# Design review: a nanobody against an Enterobacterales fimbrial biogenesis chaperone

Target, a fimbrial biogenesis chaperone from Enterobacterales: MFAPSLSDDLPVNHAKELSWSKNGNQIIVKNPSAFYINFMFIKVNGQSIVMKDKNFVAPFSSASYSLPAGGGGKVEWKIINDMGGQSDLYQSSL

Starting nanobody, numbered sequentially like the target: QVQLQESGGGLVQPGGSLRLSCIASGRTFGLLAMGWFRQVPGKERTFVSGIHLASGRTYYVNSVKGRFTISRDRAKNTVYLQMNSLKPEDTAVYYCAALEWGEDDTYWGQGTQVTVSS

All complexes described here were modeled, and the binding outcomes are predictions drawn from them rather than measurements.

## E100L

The E100L variant was predicted to bind more strongly than the starting design. In the binder's CDR3, E100 had hydrogen-bonded to target K30 through its backbone, and leucine kept that bond. The contacts did not explain the gain, though they suggested that the acidic side chain was dispensable. E100L became the working design.

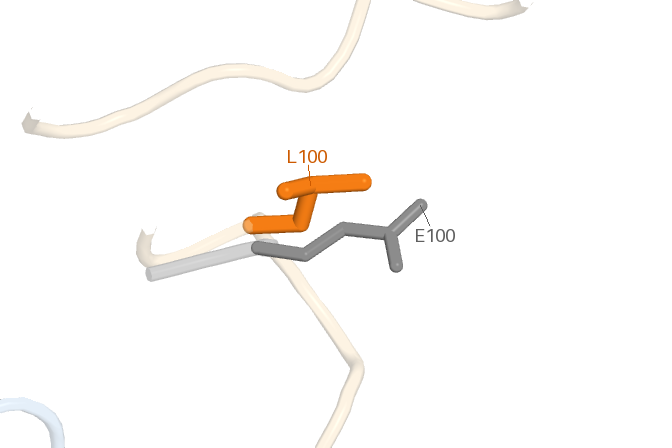
E100L, with no target residue near enough to draw; in the close-ups the old side chain is gray, the new one orange and target residues blue. Dashes in these pictures mark polar contacts in a single prediction; a bond that most other predictions lack is treated as absent in the text.

## W101D

Introducing W101D into CDR3 lowered the predicted affinity. The tryptophan had lain against S19 and S21 on a target strand, whereas aspartate only grazed S19. A short, charged side chain probably could not replace the surface covered by the broad indole ring. The mutation was dropped.

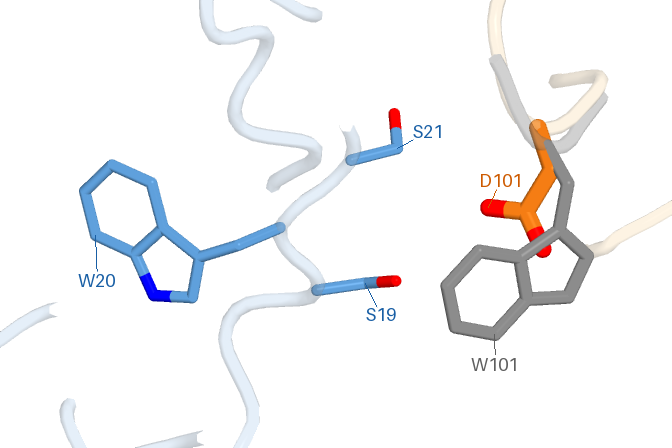
W101D beside target S19, W20 and S21.

## Y59R

Y59R left the binder far weaker than the working design in the prediction. In CDR2, Y59 had nestled against target H14, E17, P32 and S33 and hydrogen-bonded to E17. With arginine, the binder could not be placed reliably on the target. Although arginine could in principle pair with E17, its flexible chain was presumably a poor substitute for a flat ring, and Y59 stayed.

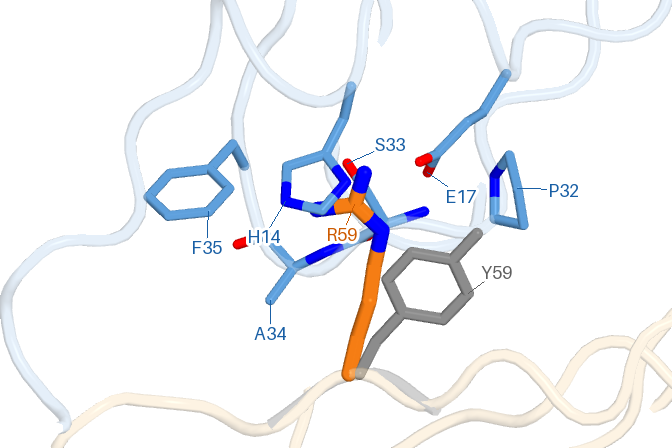
Y59R laid onto the earlier design's pose, near target H14, E17, P32, S33, A34 and F35.

## L99Y

For L99Y, the model expected binding to fall sharply. The CDR3 leucine had rested against target F60 and S61, and the tyrosine variant gave no dependable complex. An aromatic partner for F60 might seem attractive, but the longer, rigid side chain may not have fitted the available space. L99 was retained.

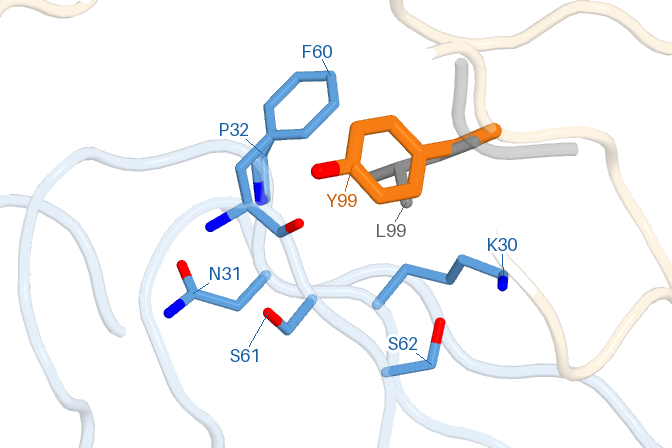
L99Y laid onto the earlier design's pose, near target K30, P32, F60 and S61.

## Y59V

Y59V was computed to be highly unfavorable for binding. The tyrosine had spanned from the target's helical H14 and E17 to loop residues P32 and S33, while valine yielded no trustworthy binding mode. Valine was probably too short to bridge these elements, and it had no hydroxyl to offer E17. The working design was unchanged.

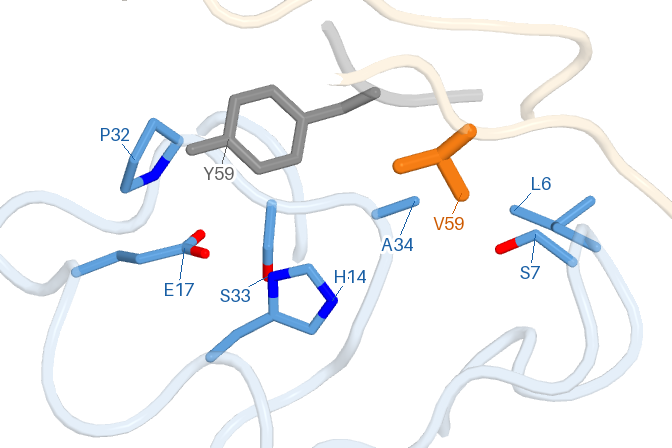
Y59V with target residues including H14, E17, P32 and S33.

## G102F

The G102F variant was predicted to bind on par with the working design. The CDR3 glycine had made backbone hydrogen bonds to target S21 and N23. Phenylalanine kept the bond to N23 and leaned against S21, while the backbone bond to S21 passed to binder W101. The position apparently had room for a large side chain but gained nothing from this one, so glycine stayed.

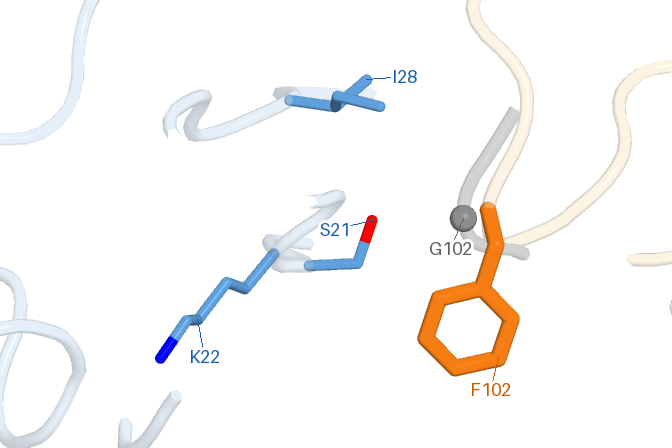
G102F beside target S21, K22 and I28.

## L99W

Introducing L99W greatly lowered the predicted affinity. Where the CDR3 leucine had fitted against target F60 and S61, tryptophan left the model without a credible complex. Together with L99Y, this suggested a space suited to a medium aliphatic side chain and too tight for large rings. The mutation was discarded.

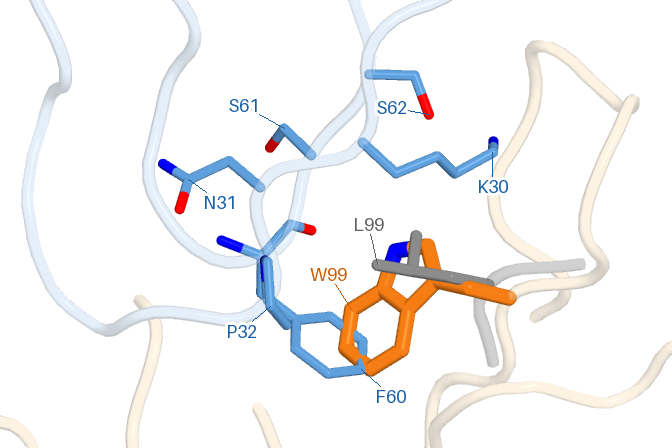
L99W laid onto the earlier design's pose, near target K30, P32, F60 and S61.

## L32V

L32V made the binder much weaker than the working design in the prediction. This CDR1 position touched target K30 with either leucine or valine, and the only contact lost was between binder W101 and target S19. That hardly accounted for so large a drop. The shorter, beta-branched valine may have supported the neighboring CDR3 less well, and L32 was kept.

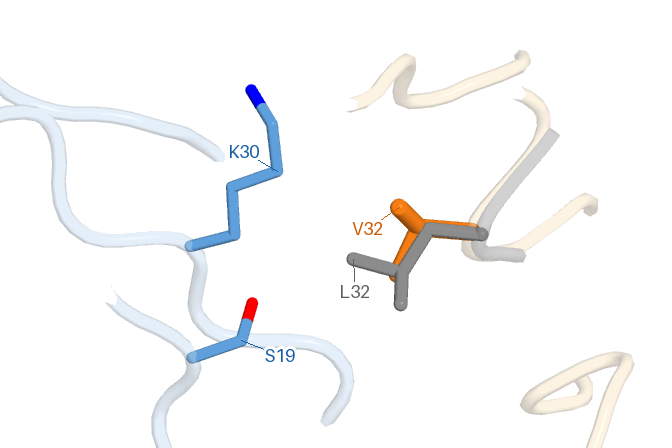
L32V beside target S19 and K30.

## A33L

For A33L, the model expected binding to rise. In CDR1, alanine had reached only target F60, whereas leucine lay against both F60 and P32. It probably filled spare room between these nonpolar residues.

Binder A97 lost its contact with target F60, and binder W101 lost its contact with target S19. The latter loss had also accompanied L32V, so it was unlikely to explain that variant's drop alone. A33L joined E100L in the working design.

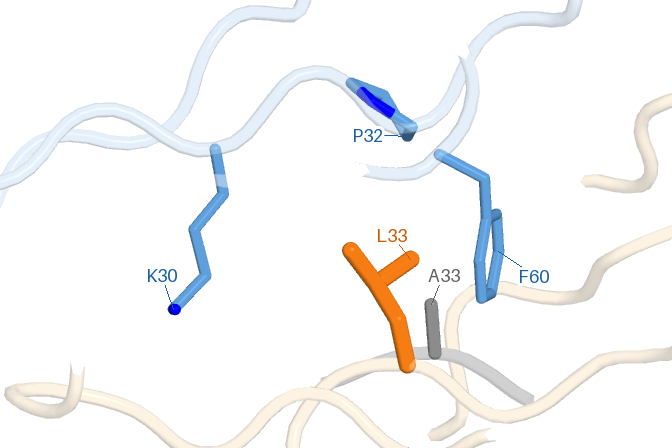
A33L beside target K30, P32 and F60.

## Y59L

Y59L was predicted to be very unfavorable for binding. The CDR2 tyrosine's contacts with target H14, E17, P32 and S33 gave way to a complex that could not be modeled with confidence. Leucine offered more nonpolar bulk than valine, yet neither a ring nor a hydrogen bond to E17. The site seemed to need tyrosine's shape, its hydroxyl or both, and Y59 remained.

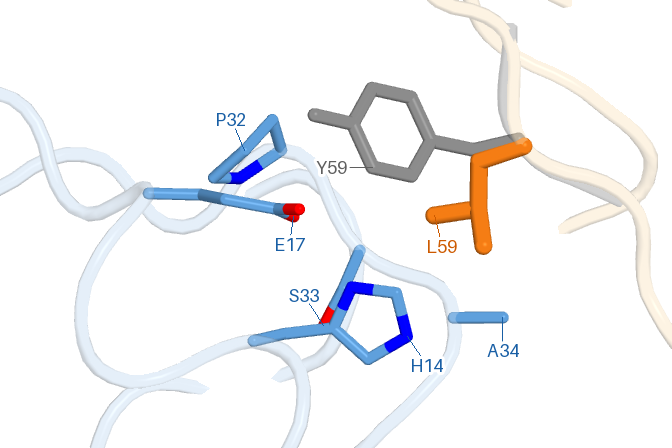
Y59L laid onto the earlier design's pose, near target H14, E17, P32, S33 and A34.

## R57S

The R57S variant was expected to bind far more weakly than the working design. R57, in CDR2, had formed a salt bridge with E17 on the target helix, and with serine no reliable binding mode emerged. Serine had neither the reach nor the positive charge for that pairing, which likely helped anchor the loop. Arginine was retained.

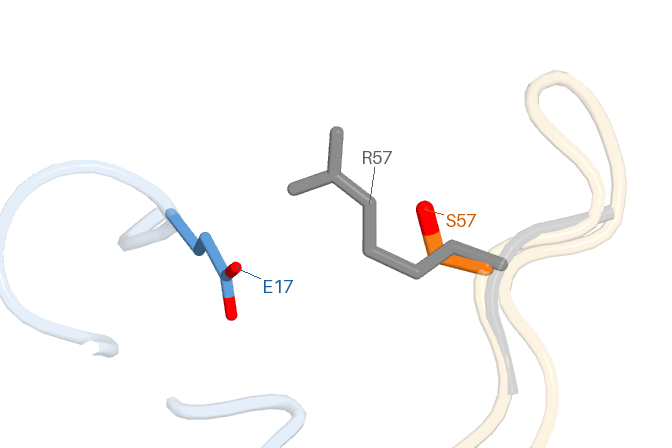
R57S laid onto the earlier design's pose, near target E17.

## L33F

Introducing L33F into CDR1 sharply lowered the predicted affinity. Leucine had sat against target P32 and F60, but the phenylalanine variant could not be convincingly positioned. The space that accepted a step up from alanine was probably too small or the wrong shape for a rigid ring. L33 stayed in the working design.

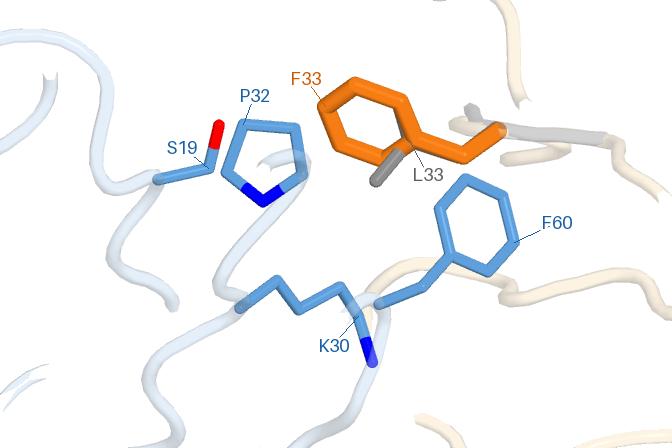
L33F laid onto the earlier design's pose, near target S19, K30, P32 and F60.

## G102P

G102P rendered the binder far weaker than the working design, according to the model. Glycine had held target N23 through a backbone hydrogen bond, and proline left the binding mode unresolved. Since phenylalanine had been tolerated at this CDR3 position, bulk was an unlikely cause. Proline lacks an amide hydrogen and restricts the backbone, and either feature could have disrupted pairing with the target strand. It was not adopted.

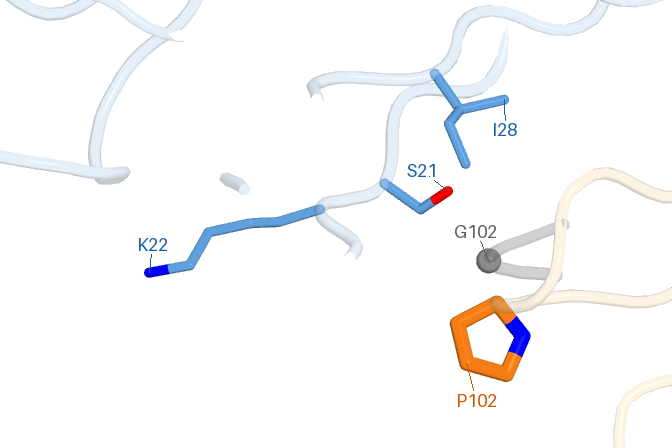
G102P laid onto the earlier design's pose, near target S21, K22 and I28.

## R57L

For R57L, the model expected binding to fall steeply. The CDR2 salt bridge to target E17 disappeared, and leucine made no lasting contact with the target. A small polar residue and a larger nonpolar one had now both fared badly, which pointed to arginine's charge and reach as the useful features. R57 stayed.

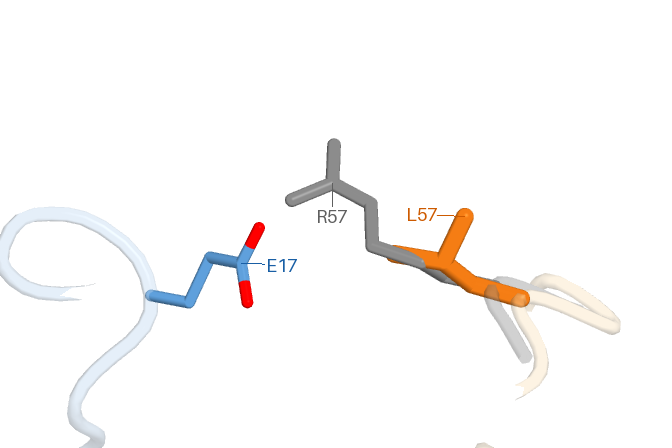
R57L near target E17.

## D104E

D104E was predicted to be favorable for binding. At this CDR3 position, aspartate and glutamate both touched target S64 and hydrogen-bonded to it, so the contacts alone did not explain the gain. The extra methylene may have let the carboxylate meet the serine with less strain. D104E was carried into the working design alongside A33L and E100L.

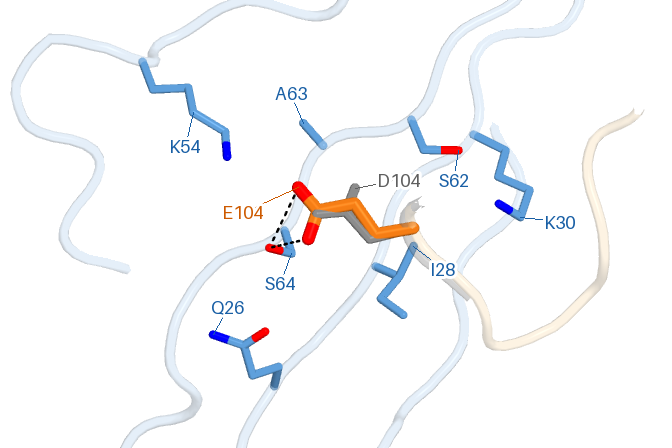
D104E with target residues including I28, K30, K54, S62 and S64.

## L33I

The L33I variant was predicted to bind much more weakly than the working design. Isoleucine touched target P32 and F60 just as leucine had, and binder A97 even regained its contact with F60. The drop was therefore not evident from the contacts. Branching closer to the backbone may have shifted CDR1 or spoiled the fit, and leucine was kept.

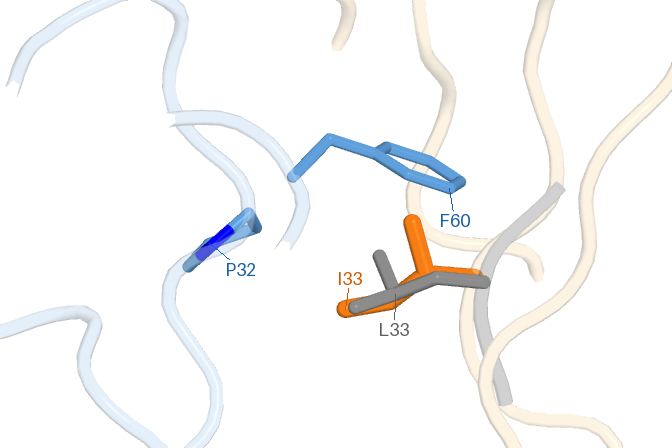
L33I beside target P32 and F60.

## The resulting design

The best design overall combined A33L, E100L and D104E. It was predicted to bind far better than the starting nanobody, although confidence in its modeled interface was only moderate.

Final sequence: QVQLQESGGGLVQPGGSLRLSCIASGRTFGLLLMGWFRQVPGKERTFVSGIHLASGRTYYVNSVKGRFTISRDRAKNTVYLQMNSLKPEDTAVYYCAALLWGEEDTYWGQGTQVTVSS

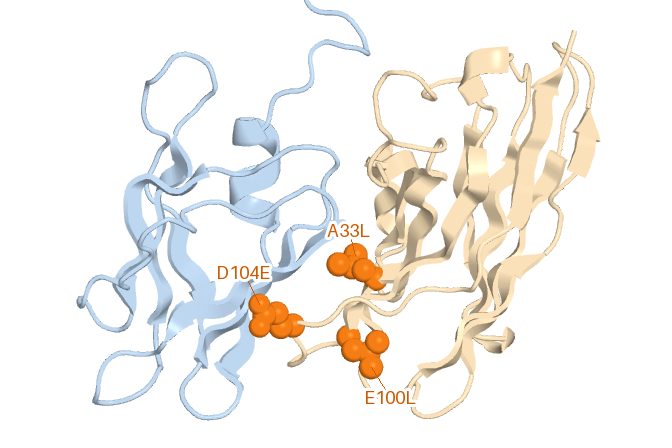
The whole final complex, with the target in pale blue, the binder in pale orange and side chains that differ from the start as orange spheres.

## What this target wants from a binder

The predictions favored closely fitted nonpolar side chains around target F60 and P32. Leucine did best at binder positions 33 and 99, while the aromatic replacements at either site, and isoleucine at 33, were heavily penalized. Nearby, binder L32 was much preferred to valine against target K30. Framework residues F37 and F47 also lay against target F60, but were never mutated.

At target E17, the models favored a long, positively charged residue at binder position 57 and tyrosine at 59, whose ring also covered target H14, P32 and S33. Every replacement tried at these positions brought a large predicted loss.

Along CDR3, the predictions favored a backbone free to hydrogen-bond with the target, from binder positions 100 and 103 to K30 and from 102 to S21 and N23. Leucine was preferred to glutamate at 100, tryptophan to aspartate at 101, and glutamate to aspartate at 104, opposite target S64. Position 102 accepted glycine or phenylalanine, but the models argued strongly against proline.